Designing a minibinder against an Ignatzschineria transporter

The surface that the binder covers on this Ignatzschineria transporter is an exposed β-strand edge, with a small hydrophobic patch beside it and acidic side chains on its flanks. The binder is an 89-residue miniprotein, and the target sequence may represent just one domain. Every structure and binding outcome here comes from computation, with nothing measured experimentally.

Target: MQKVSARNQLVGKVSAIFEGSVNNEVIVTLDNGDELVTVITKQSCSTLDIAIGTKVMAIIKAPWVVLASPDCQWQFSARNQFEGTITSVMEGAVNSTIHFTTSKGLTLCAVVTNESVEGMGLEKGKDILGLVKASSIILATEKH

Starting binder: GRRRRVIEVEPRSLEELREFFRGLLRAVASNRELRRQLRRFVRRVMRSIEHVPRVTFAVEASDGSEVRVRVDPLEGGFRVFAEIFEPEQ

Folding the sequences together gives this model.
């Protein structure tokens, strides 16, 4: 039975921690080998006992995955930029659910407006760039 | 348990820190997977260490060998603690 409602639940281990004054930058090596950059408060890191080697689940809401064309003229401040290929587009009433897969086999889910799907020509087989802000990622650890 | 080598040094500059990491990469050169992963994290550390108060990282190869590193800023330099873990027998 599903216990978390977010569509992106990515498991990995903490591989690096760059300490800041208020927040820590926590790097997670995902089970597929991709890396994920997160920014978590120092208090949360302490409460969750986040340390090198800690098994974590990274939680990313599908609407927080921003899609950009790979040939876009802009550079982005988002610390996570996943190059991939769209594997499905599932149209809803107002929004569409997009799945895309990285070269290392990580599948991510984005939710965008139907207007964006039409305007960007989003379809299966199209190369895409998925952007995720490090501060938008929730990290979870196993209870106990 | 596991066999390990512990290294603790206090580089006095970014250049000395870089030279320490070159030495660490040579120490694991016979393990291509571990060395490749270590080099990637060392590069990230060298780009950011002047802007953060501490960095901790670990890399592990499929045979269980591992390198763990902690870098703390000090007045006039850094303190580095590194552990190199041998593969299990």
């Amino acid at each position: 039975m599903q216990k978390v409602s977010a569509r992106n639940q990515l498991v990995g281990k903490v591989s690096a921690i760059f300490e800041g004054s208020v927040n820590n930058e926590v790097i997670v090596t995902l089970d597929n080998g991709d890396e994920l950059v997160t920014v978590i408060t120092k208090q949360s890191c302490s409460t969750l006992d986040i340390a090198i080697g800690t098994k974590v689940m990274a939680i990313i809401k599908a609407p927080w995955v921003v899609l950009a064309s790979p040939d876009c003229q802009w550079q982005f401040s988002a610390r996570n930029q996943f190059e991939g290929t769209i594997t499905s587009v599932m149209e809803g009433a107002v929004n569409s659910t997009i799945h895309f897969t990285t070269s290392k086999g990580l599948t991510l889910c984005a939710v965008v407006t139907n207007e964006s799907v039409e305007g960007m020509g989003l379809e299966k087989g199209k190369d895409i760039l998925g952007l995720v802000k490090a501060s938008s990622i929730i990290l979870a650890t196993e209870k106990h | 348990g596991r066999r390990r080598r512990v290294i603790e040094v206090e580089p006095r500059s970014l250049e000395e820190l870089r030279e320490f990491f070159r030495g660490l990469l040579r120490a694991v050169a016979s393990n291509r997977e571990l060395r490749r992963q270590l080099r990637r994290f060392v590069r990230r550390v060298m780009r950011s260490i002047e802007h953060v108060p501490r960095v901790t990282f670990a890399v592990e190869a499929s045979d269980g060998s591992e390198v763990r590193v902690r870098v703390d800023p000090l007045e006039g330099g850094f303190r580095v603690f590194a552990e190199i873990f041998e593969p299990e027998q």

The binder's second strand pairs with that edge, its R54, T56 and A58 making backbone hydrogen bonds to target E19, I17 and S15, respectively. Its second helix lies alongside. Binder F41 and F57 cover target A16, while binder R44, V45, S48 and V55 gather around target F18. Salt bridges link binder R40 and R44 to target E35, and binder R54 to target E19.

Each candidate is made from the working design, the best so far, and judged against it. Mutations carry forward only when the candidate does better.

1. F57W, in the pairing strand, is predicted to impair binding. Tryptophan rests on target A16 as phenylalanine does, but its neighbours shift: binder F41 moves from target A16 to F18, binder S48 leaves target F18, and binder P53 leaves target E19. The larger ring may be hard to accommodate in these particular surroundings.

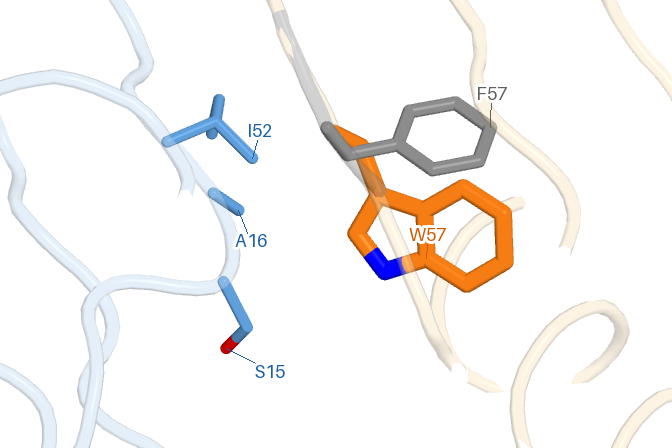
Binder F57W, with the old side chain in gray, the new one in orange, and target S15, A16 and I52 in blue. Dashes in these pictures mark polar contacts in a single prediction; the text goes by what most predictions agree on, which may be fewer bonds.

2. P73K, in the third strand, is predicted to be advantageous. Neither residue touches the target consistently, and the only interface change is that binder P53 parts from target G20, so the contacts do not explain the gain. Removing a proline may make the binder's own sheet more regular. K73 enters the working design.

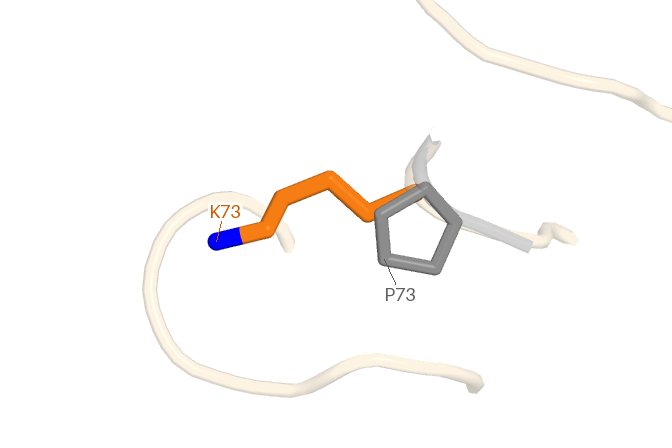
Binder P73K, with no target residue near enough to draw.

3. Together, F41K, V55W and T56H are predicted to be severely damaging. The original residues touch target A16, F18 and I52, respectively, but the mutant cannot be placed reliably on the target, so its contacts are unknown. A charge in the hydrophobic patch and extra bulk on the strand are both plausible causes.

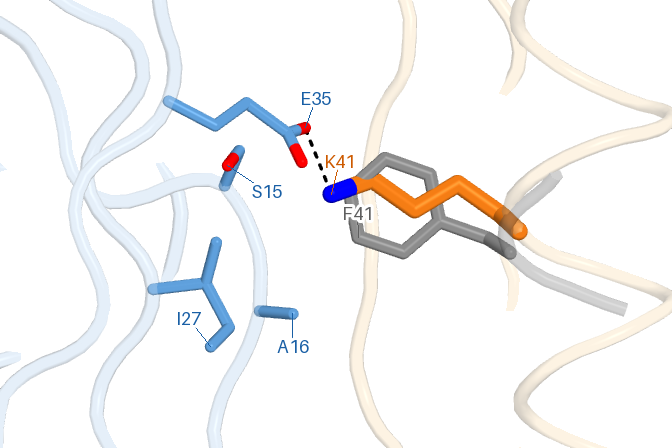
Binder F41K with target S15, A16, I27 and E35.

4. P53E, at the start of the pairing strand, is predicted to improve binding greatly. Proline simply leans on target E19, whereas glutamate forms a backbone hydrogen bond with it and lies against target G20. Proline has no amide hydrogen and restricts the backbone, so replacing it probably lets the strand pairing extend. The working design takes on E53.

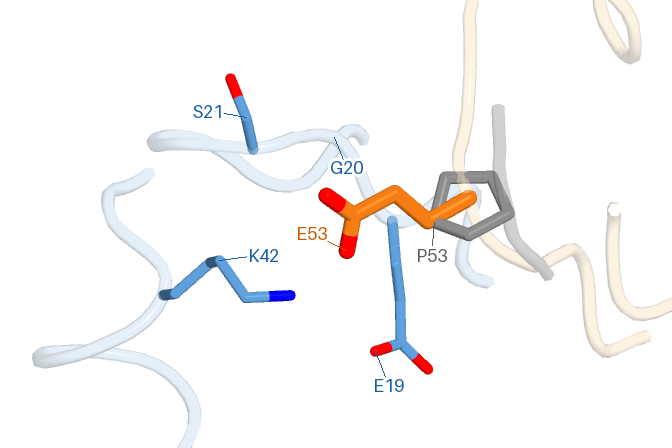
Binder P53E with target E19, G20, S21 and K42.

5. The combination of V55L, T56W and F57L is predicted to impair binding severely. The leucines keep the contacts with target F18 and A16. Tryptophan preserves the backbone bond to target I17 and spreads from target I52 onto I17 and E19, while binder F41 gains target I27. More contact is evidently no guarantee of a better fit, though the responsible mutation is unclear.

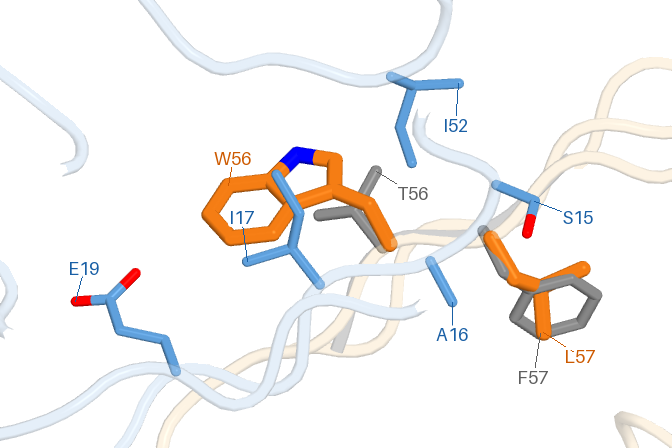
Binder T56W and F57L with target S15, A16, I17, E19 and I52.

6. H51S, at the end of the second helix, is predicted to be tolerated. Neither histidine nor serine engages the target steadily, which fits the unchanged outcome. The working design keeps H51.

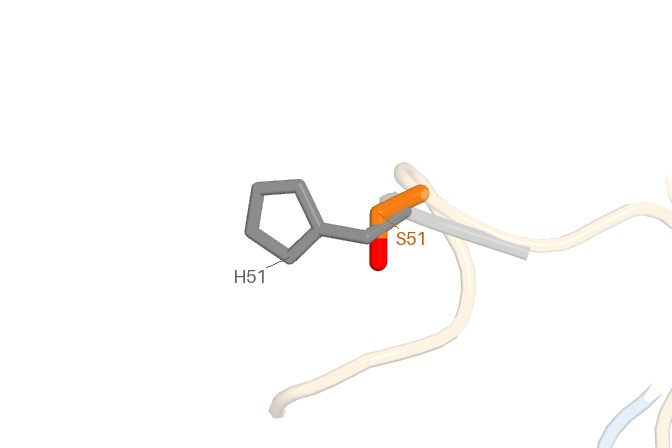
Binder H51S, with no target residue within drawing range.

7. For G76R, the prediction is essentially no change in binding. This binder loop position makes no lasting target contact as glycine, and the long, charged arginine finds no partner there either.

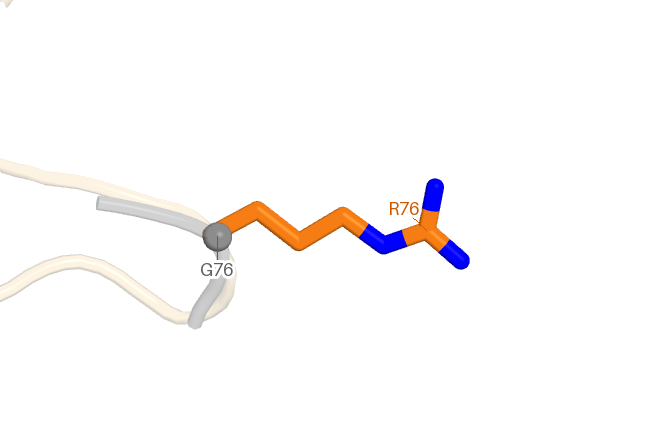
Binder G76R, with no target residue close enough to show.

8. F41M, S48A and H51S are jointly predicted to be advantageous. Methionine takes over the contact with target A16, alanine takes over that with target F18, and binder position 51 stays off the interface. Binder V52 eases away from target E19. A flexible methionine and a nonpolar, helix-favoring alanine may suit the patch better, but neither is tested alone. All three mutations join the working design.

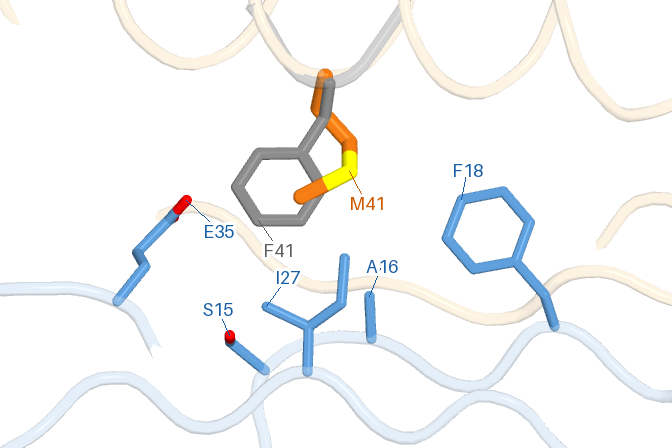
Binder F41M with target S15, A16, F18, I27 and E35.

9. V52H, in the loop between helix and pairing strand, is predicted to be neutral. Valine only grazes target F18 and E19, while histidine settles against both. The added contact at this rim brings no evident benefit, and valine stays.

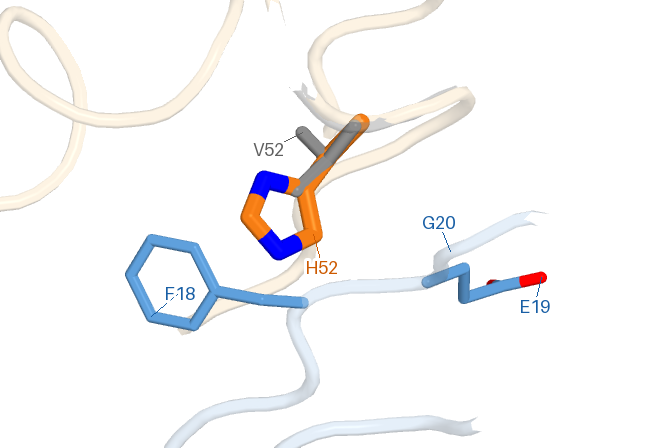
Binder V52H with target F18, E19 and G20.

10. A candidate carrying R54K, T56M and F57W is predicted to have impaired binding. Lysine keeps the backbone bond to target E19 but lacks arginine's salt bridge. Methionine reaches beyond target I52 to I17 and E19, and tryptophan stays on target A16 while binder M41 loses it. A new salt bridge from binder E53 to target K42 apparently does not compensate, and the cost cannot be assigned to one mutation.

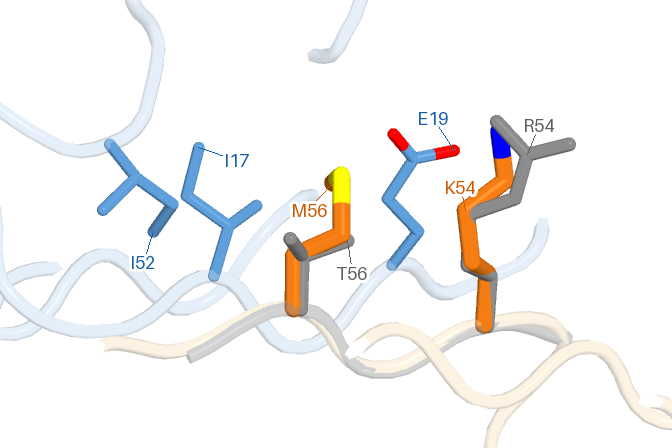
Binder T56M and R54K with target I17, E19 and I52.

11. Combining A48K, E53P and R54K is predicted to be highly damaging. Binder K48 still touches target F18 and gains a salt bridge to target E25, but it also approaches the positive target R79. Binder K54 retains the salt bridge to target E19 this time, while proline removes the backbone bond from position 53 to that residue. Shortened pairing and charge repulsion could both contribute.

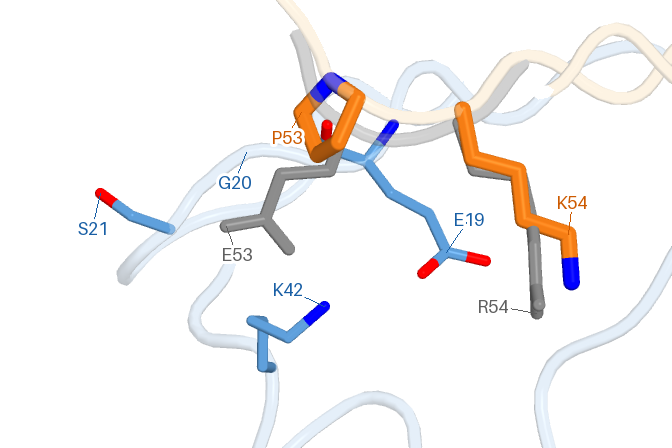
Binder R54K and E53P with target E19, G20, S21 and K42.

12. M41Y with T56A and F57Y is predicted to impair binding. Both tyrosines remain on target A16, and binder Y41 adds hydrogen bonds to target S15 and E35. Alanine keeps threonine's backbone bond to target I17 and its contact with target I52. The contacts show no obvious loss, though the hydroxyls may be costly to bury, and alanine is a poorer strand former than threonine.

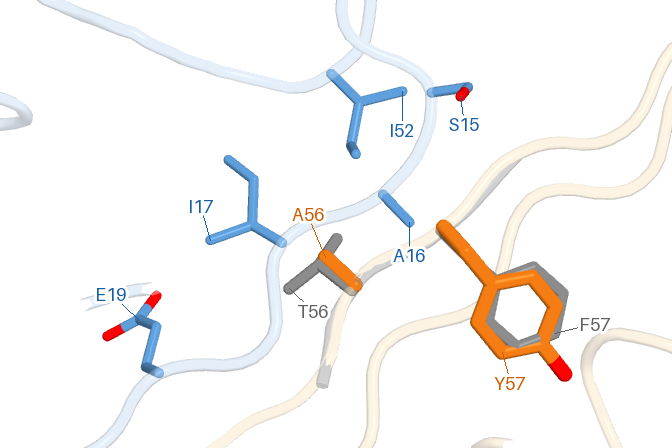
Binder T56A and F57Y with target S15, A16, I17, E19 and I52.

13. On its own, V55L is predicted to be damaging. Both side chains lie against target F18, so the difference is presumably one of shape: β-branched valine favors a strand and may fit beside the ring better than the longer leucine. This could account for part of the loss in candidate 5.

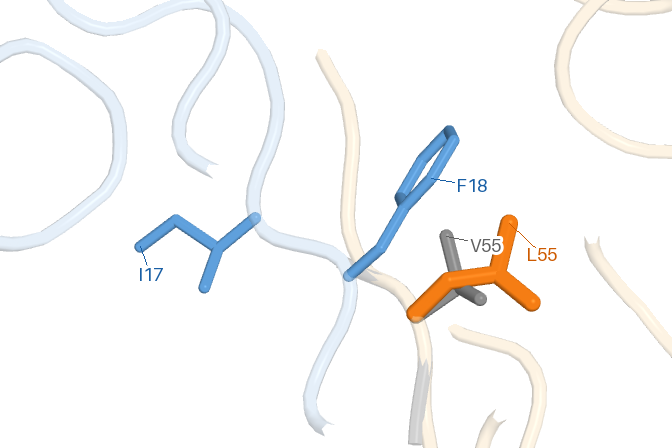
Binder V55L with target I17 and F18.

14. R44K, T56I and F57V together are predicted to impair binding. Lysine preserves the salt bridge to target E35 but gives up arginine's packing against target F18 and I27. The two strand residues keep their partners, target I17 and I52 for isoleucine and target A16 for valine. Arginine may therefore supply more than charge, although the strand mutations could also matter.

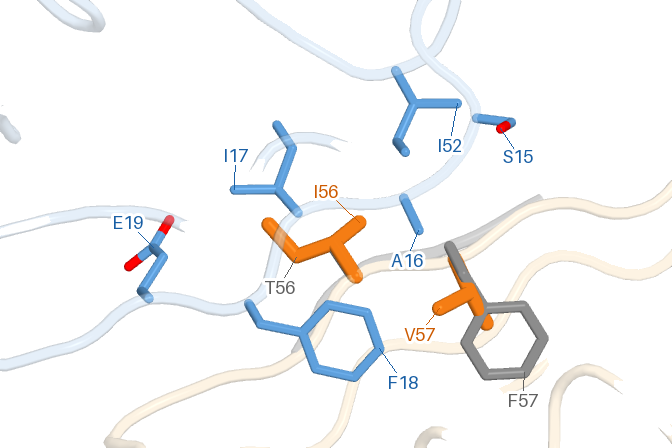
Binder T56I and F57V with target S15, A16, I17, F18, E19 and I52.

15. The single reversion E53P is predicted to be damaging. Glutamate's backbone bond to target E19 and its contacts with target G20 and S21 give way to simple packing against E19. Binder V52 regains its contact with target E19, apparently without making up the difference. This supports the reading of candidate 4.

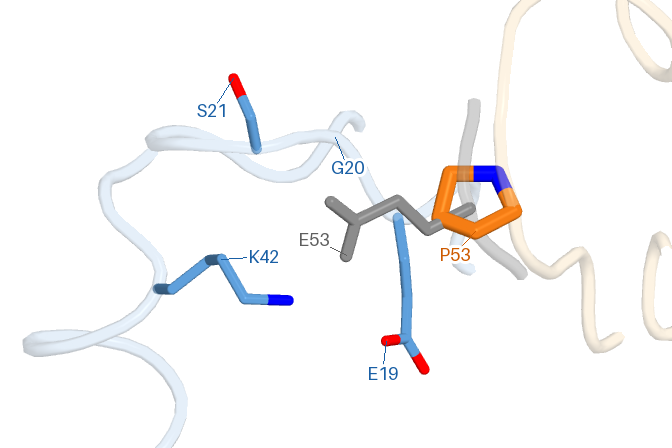
Binder E53P with target E19, G20, S21 and K42.

16. E53D is predicted to be tolerated, with binding about level. The shorter aspartate loses the contacts with target G20 and S21 yet keeps the backbone bond to target E19. That suggests the bond matters more than side-chain reach, although a role for the shared negative charge remains possible. E53 stays in the working design.

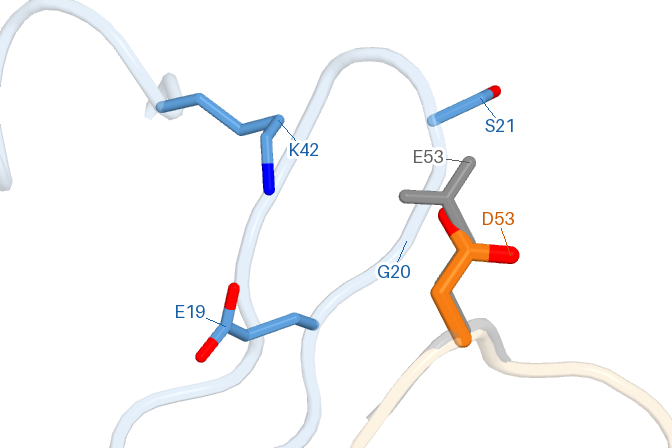
Binder E53D with target E19, G20, S21 and K42.

17. The set R44M, V52N and F57L is predicted to impair binding sharply. Methionine still touches target F18 but loses target I27 and the salt bridge to target E35. Asparagine lies against target F18 and E19, and leucine stays on target A16. Elsewhere, binder M41 and V45 lose their hold on the patch, and binder R54 loses its salt bridge. Removing R44 may loosen the whole interface, but its effect is not isolated.

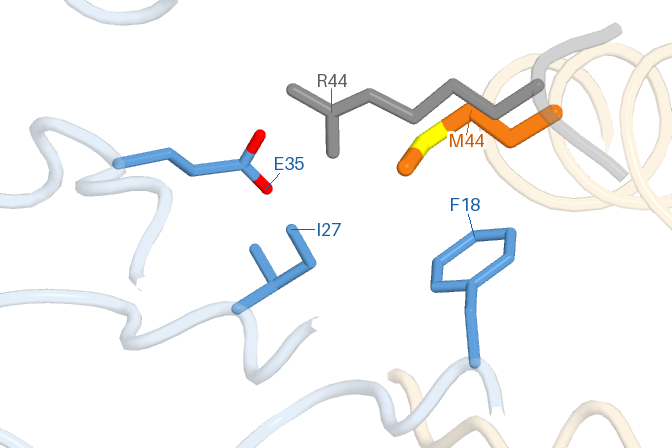
Binder R44M with target F18, I27 and E35.

18. R40F, in the second helix, is predicted to leave binding about the same. The salt bridge to target E35 disappears, and phenylalanine makes no stable contact in its place. That bridge seems dispensable, perhaps because binder R44 also pairs with target E35. The mutation is not carried forward.

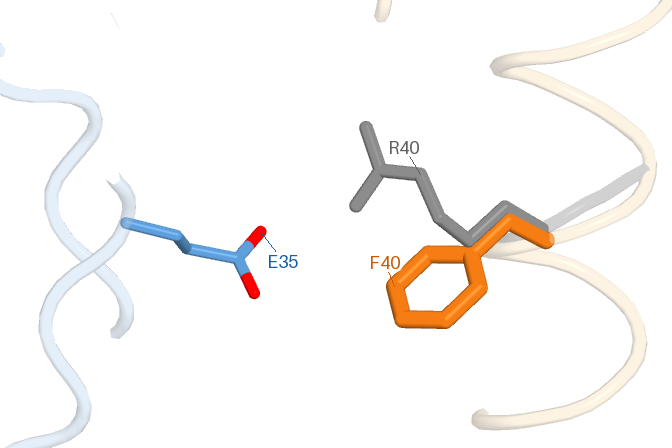
Binder R40F with target E35.

19. F57W, made in the current working design, is predicted to be tolerated. Tryptophan keeps the contact with target A16 while binder M41 loses it, and with no gain, F57 stays. The same mutation is unfavorable in candidate 1, so context matters. Methionine at binder position 41 may yield to the large ring more easily than phenylalanine, though the two backgrounds also differ elsewhere.

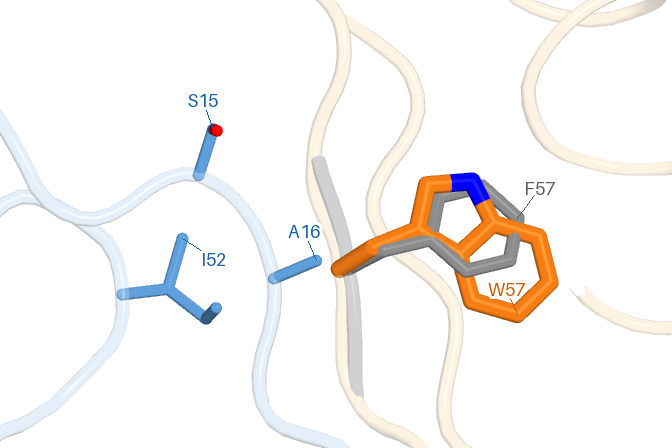
Binder F57W with target S15, A16 and I52.

The best design overall is candidate 8, which carries F41M, S48A, H51S, P53E and P73K. It is predicted to bind far better than the starting design, and its interface is modelled with confidence.

Final binder: GRRRRVIEVEPRSLEELREFFRGLLRAVASNRELRRQLRRMVRRVMRAIESVERVTFAVEASDGSEVRVRVDKLEGGFRVFAEIFEPEQ

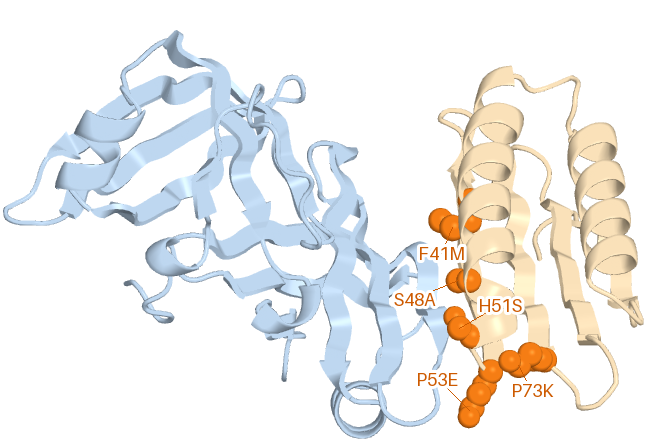
The final complex, with the target in pale blue, the binder in pale orange, and side chains that differ from the start as orange spheres.

Against this target, the predictions favor a binder strand that pairs along the edge from target S15 to E19, using the backbone of binder positions 53, 54, 56 and 58. Glutamate and aspartate both serve at binder position 53, where proline is best avoided. Lysine is also preferred to proline at binder position 73, away from the interface.

Over target A16 and F18, the predictions favor a close nonpolar fit: binder V55 rather than leucine, an aromatic F57, and M41 with A48 alongside V45 on the helix. Binder R44 appears well suited because it both covers target F18 and I27 and pairs with target E35. Binder R54 bridges to target E19 and binder T56 meets target I52. Every candidate replacing R44, R54 or T56 fares worse, though always with other mutations present.

Binder positions 40, 51, 52 and 76 accept the single substitutions tried. The predictions argue against shortening the strand pairing and, less certainly, against placing lysine in the hydrophobic patch or enlarging the central strand residues merely to add contact.